The surface of HydN, an electron transport protein from Desulfovibrio, offered this 81-residue helical minibinder a cysteine-rich loop and an adjoining hydrophobic patch, with charged side chains at the margins.

Target sequence: MKKRIAANPGRCIGCRTCEIACALAHSELRIEDMTASDFKARVAILKYEDISTPVACRQCEDAPCAAACPCGAIVVNSESVTVLREKCIGCKACIMACPYGVMRVTSHRVRRTVCGKPLGYSQKALAQKCDLCASVPEGPSCVRACPTNVLFVVEDETVQPAGTVAFQ

Starting binder: QSPEEYFQSHLSPEAFRYARRIHRRIKRVRRRGSVTREDRLEVERLMEDFLEVPTALDLVNYMYLPSGKSPEEMKKIRRNQ

Folding the sequences together gives this model.
């Protein structure tokens, strides 16, 4: 059963704390090596008139981004739609394919290691999207960071919890 | 330790002024239970100014605000390999 990040837009103040949390959770750089431009979020605040809301990947069953990827870098599995960084060539086809506008291709400094020893950094253009913070034991960083409790995890049973609104 | 005390001790002076004002607005919204247009506009302006502050450390330390965990604790979540 696939999960996704949902939002209650009425509670969002637009503070972008979720973006910072997401970027921090996914950065491979050490703090002393980071600059502000290295914060690349996989969730973004969408603003429209009097409303703001965080927007993230909906973990589609029929993932258009995966279908559009020429290198097989985007894989649909039972938990999520996953980007395999080592296969990504940065072509941006996935951006064109996503109907929700939540796919990004950005340049990243990535730590290079050989046999456990760091060898500096290389520059790589990578597709990125929400992965439900798969490597974070406490769960999605954006959910935990939201100061007005806008974000939550919903399961893909097609029924939303009573009194909440999943971001569509 | 209160979020304002945390910010004062861990942010540069420029970042602190913006973060404090953002946090105060957030607290007001949480107490009131609703968000107004004025709340969104003020936070948007303050956050745009806050993000112009140049240090990654200021951004990391800002993350203390809602989680109750330090920025270092938040980064550990990403893993050991």
């Amino acid at each position: 059963m696939k999960k996704r990040i949902a939002a209650n837009p009425g509670r969002c103040i637009g503070c972008r704390t979720c973006e910072i949390a997401c970027a921090l959770a996914h950065s491979e750089l050490r703090i002393e090596d980071m600059t502000a431009s290295d914060f690349k979020a996989r969730v973004a605040i969408l603003k429209y008139e009097d409303i703001s809301t965080p927007v993230a990947c909906r973990q589609c069953e029929d993932a258009p981004c995966a279908a559009a990827c020429p290198c097989g870098a985007i894989v649909v599995n039972s938990e999520s739609v996953t980007v395999l960084r080592e296969k990504c060539i940065g072509c941006k086809a996935c951006i064109m394919a996503c109907p929700y506008g939540v796919m990004r291709v950005t340049s990243h400094r990535v730590r290079r290691t050989v046999c456990g020893k760091p060898l500096g950094y290389s520059q790589k253009a990578l597709a990125q999207k929400c992965d439900l913070c798969a490597s974070v034991p406490e769960g999605p960083s954006c959910v935990r960071a939201c100061p007005t409790n806008v974000l939550f995890v919903v399961e893909d049973e097609t029924v939303q919890p009573a009194g909440t609104v999943a971001f569509q | 330790q209160s979020p304002e005390e945390y910010f004062q001790s861990h942010l540069s002076p420029e970042a602190f002024r913006y973060a404090r004002r953002i946090h105060r607005r957030i607290k007001r919204v949480r107490r009131r239970g609703s968000v107004t247009r004025e709340d969104r506009l003020e936070v948007e302006r303050l956050m745009e100014d806050f993000l112009e502050v140049p240090t990654a450390l200021d951004l990391v330390n800002y993350m203390y605000l809602p989680s109750g965990k330090s920025p270092e604790e938040m980064k550990k979540i990403r893993r050991n390999q």

The binder's second and third helices covered target Ile13 and Cys15, while its fourth lay across target Thr17, Ile20 and Leu24. All structures and binding changes described here were predicted by computation, and none was observed experimentally. Each variant was compared with the parent sequence, the best design up to that point, and swaps were carried forward only where stated.

## Position 44

Alanine in place of Glu44 was predicted to destabilize the complex greatly. From the third helix, the glutamate had packed against target Lys47 and formed a salt bridge with it. The variant could not be placed reliably on the target, perhaps because a methyl group offers neither reach nor polar bonding.

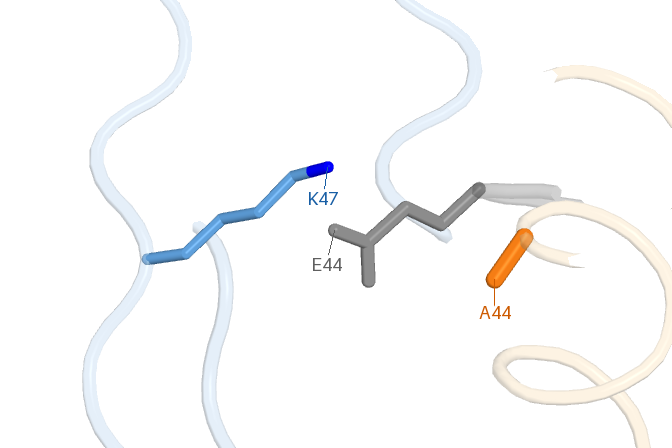
Alanine (new, orange) in place of Glu44 (old, gray), overlaid on the parent pose beside target Lys47 (blue). These views use one predicted model apiece and draw its polar contacts as dashes; the text counts only contacts that most of the models share.

## Position 56

With serine in place of Ala56, predicted binding was sharply reduced. This fourth-helix alanine had nestled against target Met34, Thr35 and Phe39. No dependable arrangement emerged for serine, whose hydroxyl may have been too bulky or too polar for that niche.

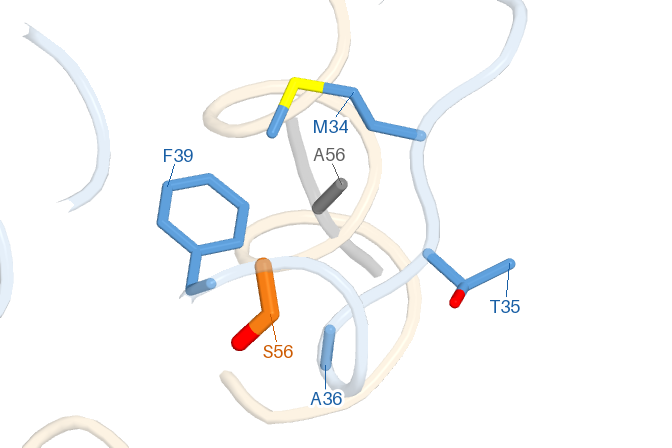
Serine in place of Ala56, overlaid on the parent pose with target Met34, Thr35, Ala36 and Phe39.

## Position 37

Proline in place of Arg37 was predicted to be severely damaging. The arginine had rested against target Asp50, whereas the variant's placement was uncertain. Proline restricts the backbone and lacks an amide hydrogen, so it may have disturbed the third helix as well as removing a polar partner.

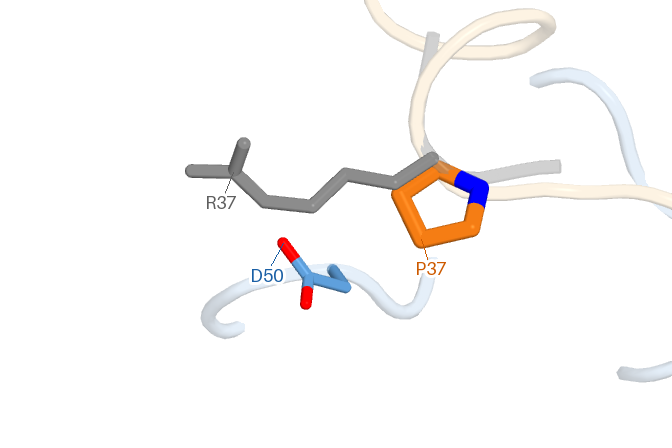
Proline in place of Arg37, with target Asp50.

## Position 71

Lysine in place of Pro71 greatly reduced predicted binding. The proline, in the fifth helix, had made no consistent target contact, and the variant had no well-defined binding mode. The contacts did not explain the loss.

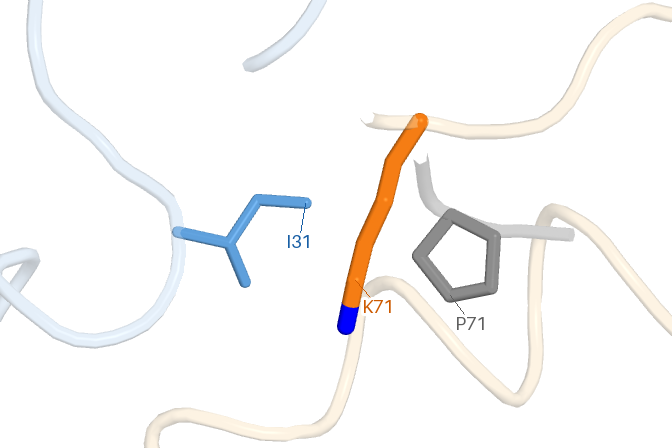
Lysine in place of Pro71, with target Ile31.

## Position 54

Alanine in place of Pro54 was predicted to stabilize the complex greatly, and this variant became the parent sequence. Both residues only grazed target Ala36, leaving no new contact to account for the gain. Removing the proline ring may have let this loop position the fourth helix more comfortably.

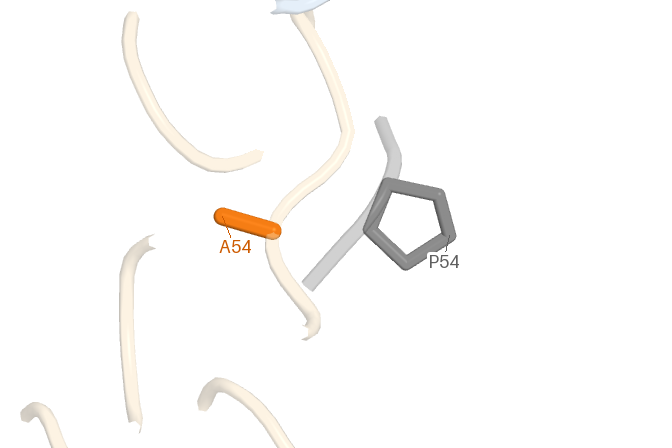
Alanine in place of Pro54, with the earlier binder overlaid on the new pose.

## Position 62

Glutamate in place of Tyr62 was predicted to be highly damaging. The fourth-helix tyrosine had lain against target Thr17 and Ile20, and no trustworthy pose was found without it. A charged carboxylate was probably a poor substitute for an aromatic ring on this largely nonpolar surface.

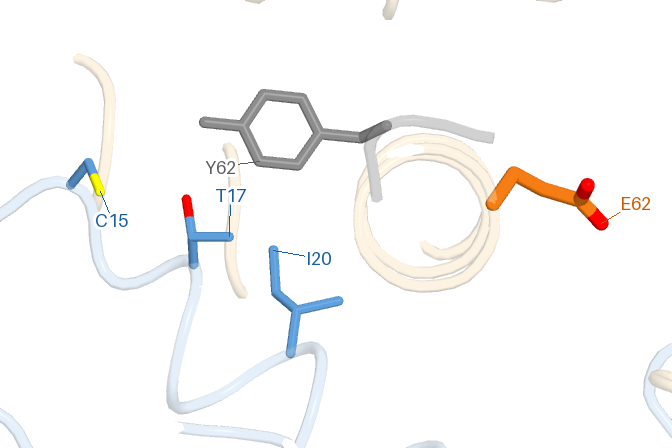
Glutamate in place of Tyr62, overlaid on the parent pose with target Cys15, Thr17 and Ile20.

## Position 37 revisited

Asparagine in place of Arg37 left predicted binding essentially unchanged. In the current parent, arginine formed a salt bridge with target Asp50; asparagine stayed against that residue and made a hydrogen bond instead. A positive charge thus seemed dispensable, consistent with a backbone explanation for the proline result.

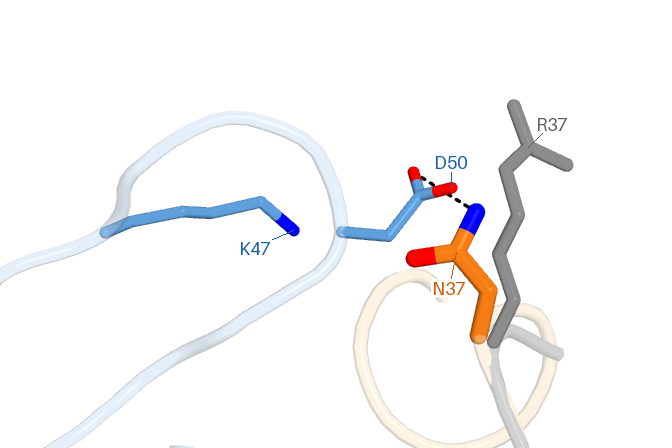
Asparagine in place of Arg37, with target Lys47 and Asp50.

## Position 41

Phenylalanine in place of Leu41 was predicted to be tolerated, without benefit. Neither side chain engaged the target consistently from this third-helix position, so the ring apparently had nothing to cover.

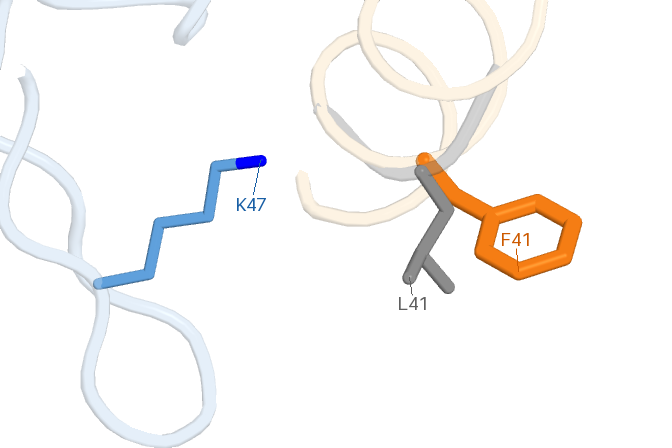
Phenylalanine in place of Leu41, with target Lys47.

## Position 81

With histidine in place of Gln81, predicted binding stayed about the same. The terminal glutamine had brushed target Ser27 and Glu28. Histidine also reached target Ala25, but these contacts were probably too light to matter.

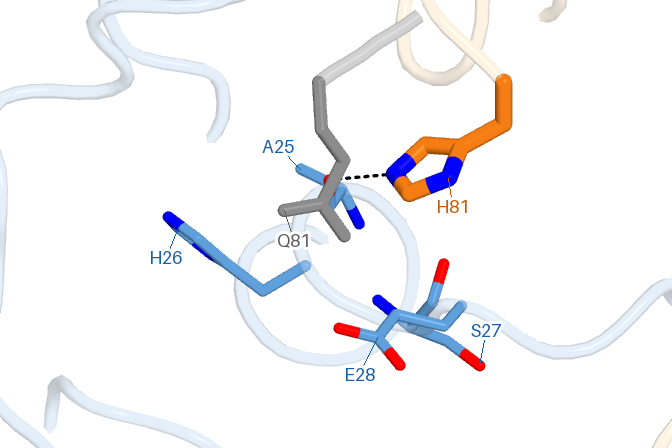
Histidine in place of Gln81, with the earlier binder overlaid on the new pose near target Ala25, His26, Ser27 and Glu28.

## Position 57

Glutamate in place of Leu57 was predicted to be neutral. Both residues merely skimmed target Ile31. Unlike position 62 on the same helix, this site accepted a carboxylate, presumably because it could remain hydrated at the edge of the interface.

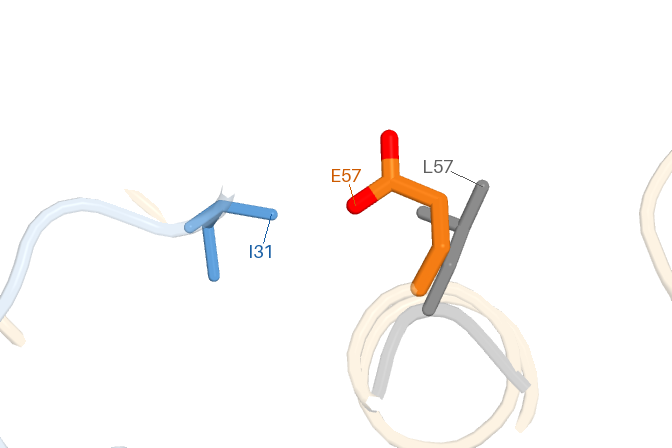
Glutamate in place of Leu57, with target Ile31.

## Positions 63, 66 and 71

Isoleucine in place of Met63, phenylalanine in place of Pro66 and tyrosine in place of Pro71 together improved predicted binding, and all three entered the parent sequence. In the fourth helix, isoleucine preserved methionine's packing against target Thr17, Ile20 and Ala21. Phenylalanine kept proline's contacts with target Thr17 and Pro147 and extended to Ala145. Tyrosine, like the proline it replaced, found no lasting partner.

Elsewhere, binder Met74 settled against target Leu24, while binder Glu44 lost its packing with target Lys47 but retained the salt bridge. Broader nonpolar coverage or the removal of helical prolines could have helped, but no single swap could be credited.

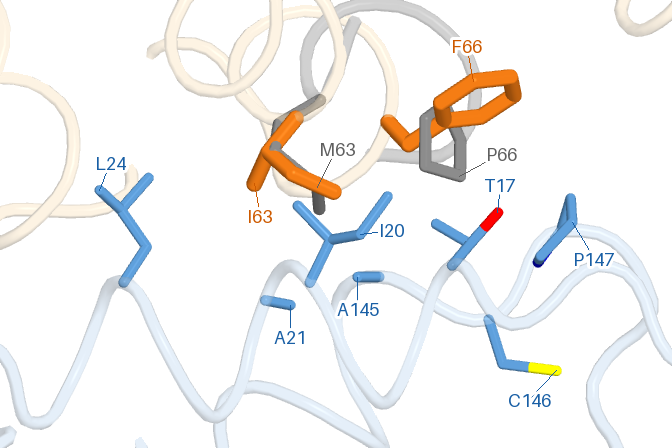
Isoleucine in place of Met63 and phenylalanine in place of Pro66, with target residues including Thr17, Ile20, Ala21, Ala145 and Pro147.

## Position 45

Glutamate in place of Arg45 made little difference to predicted binding. Neither residue held a target contact from this part of the third helix, which probably made the charge reversal easy to accommodate.

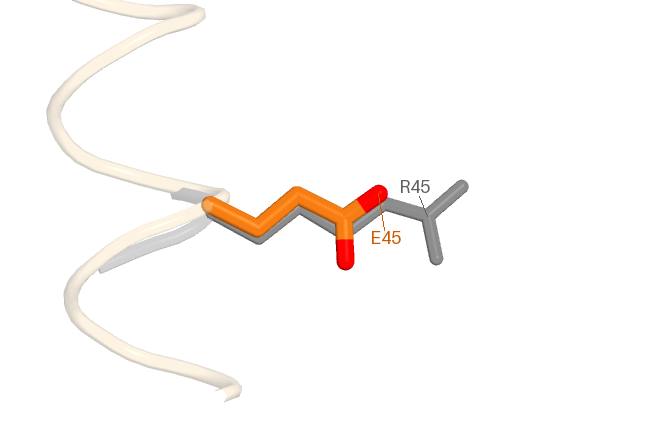
Glutamate in place of binder Arg45.

## Positions 44, 63 and 71

Arginine in place of Glu44, leucine in place of Ile63 and phenylalanine in place of Tyr71 were jointly predicted to be tolerated, with no net gain. Arginine gave up the salt bridge and brought a like charge near target Lys47. However, it packed against target Asp50 and hydrogen-bonded to target Ser52 and the backbone of Glu49 and Asp50. Leucine retained target Ile20 and Ala21 but lost Thr17, while phenylalanine reached target Ile31.

Binder Arg40 exchanged its backbone hydrogen bond to target Asp50 for packing and a salt bridge. Binder Ile26 gained target Cys15, and binder Met47 lost target Ile20. Gains and losses may have balanced, with arginine supplying polar bonds that alanine at position 44 could not.

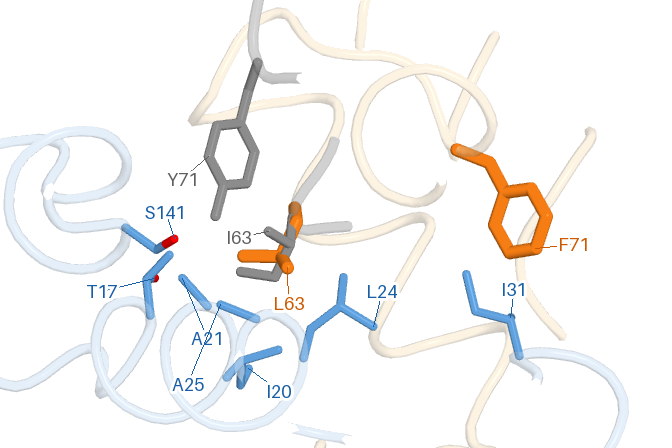
Leucine in place of Ile63 and phenylalanine in place of Tyr71, with target residues including Thr17, Ile20, Ala21 and Ile31.

## Position 70

For arginine in place of Ser70, predicted binding was effectively unchanged. Neither loop residue made sustained contact with the target. Binder Glu44 regained its packing against target Lys47, to no evident advantage.

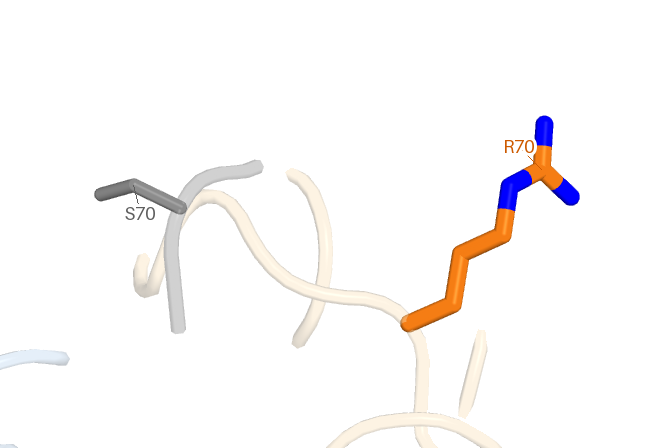
Arginine in place of Ser70, with the earlier binder overlaid on the new pose.

## Position 66

Methionine in place of Phe66 was predicted to be advantageous and was kept. It retained target Thr17 but relinquished Ala145 and Pro147. Binder Tyr62 moved its hydrogen bond from target Thr17 to the backbone of Cys15. Binder Ile26 and Glu44 gained packing against target Cys15 and Lys47, respectively, while binder Met47 and Met74 lost target Ile20 and Leu24. The flexible side chain may have let its neighbors seat better, since its own contacts did not explain the improvement.

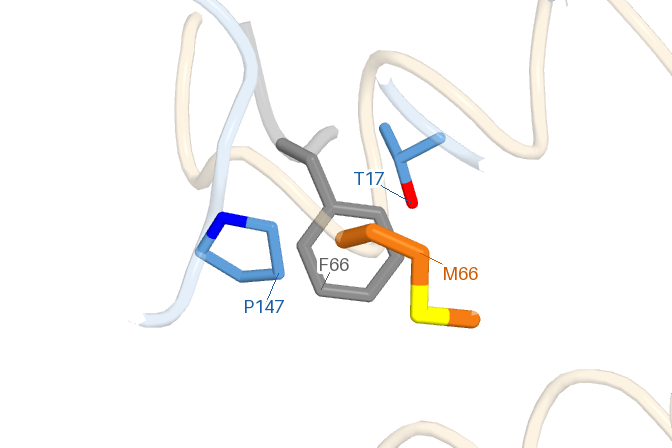
Methionine in place of Phe66, with the earlier binder overlaid on the new pose beside target Thr17 and Pro147.

## The resulting design

The best design combined Ala54, Ile63, Met66 and Tyr71, and its predicted binding was greatly improved over the start.

Final binder: QSPEEYFQSHLSPEAFRYARRIHRRIKRVRRRGSVTREDRLEVERLMEDFLEVATALDLVNYIYLMSGKSYEEMKKIRRNQ

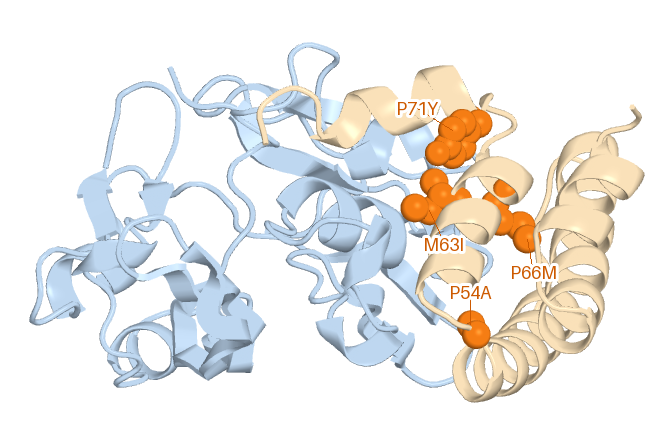
The final complex, with the target pale blue, the binder pale orange and side chains that differ from the start as orange spheres.

The predictions favored a nonpolar center. Binder Ile26, Val35 and Val43 covered target Ile13, while binder Leu59, Val60, Tyr62 and Ile63 covered the patch around target Ile20 and Leu24. Among the residues tried, the preferences were a small nonpolar side chain at 56, an aromatic at 62, a hydrophobic one at 63, methionine over phenylalanine at 66 and alanine over proline at 54.

At the rim, the models favored polar side chains, with binder Arg30 and Arg40 bonding to the target backbone, arginine or asparagine at 37 meeting target Asp50, and a long polar residue at 44 near target Lys47. They argued against proline at 37, truncation to alanine at 44, serine at 56, glutamate at 62 and lysine at 71.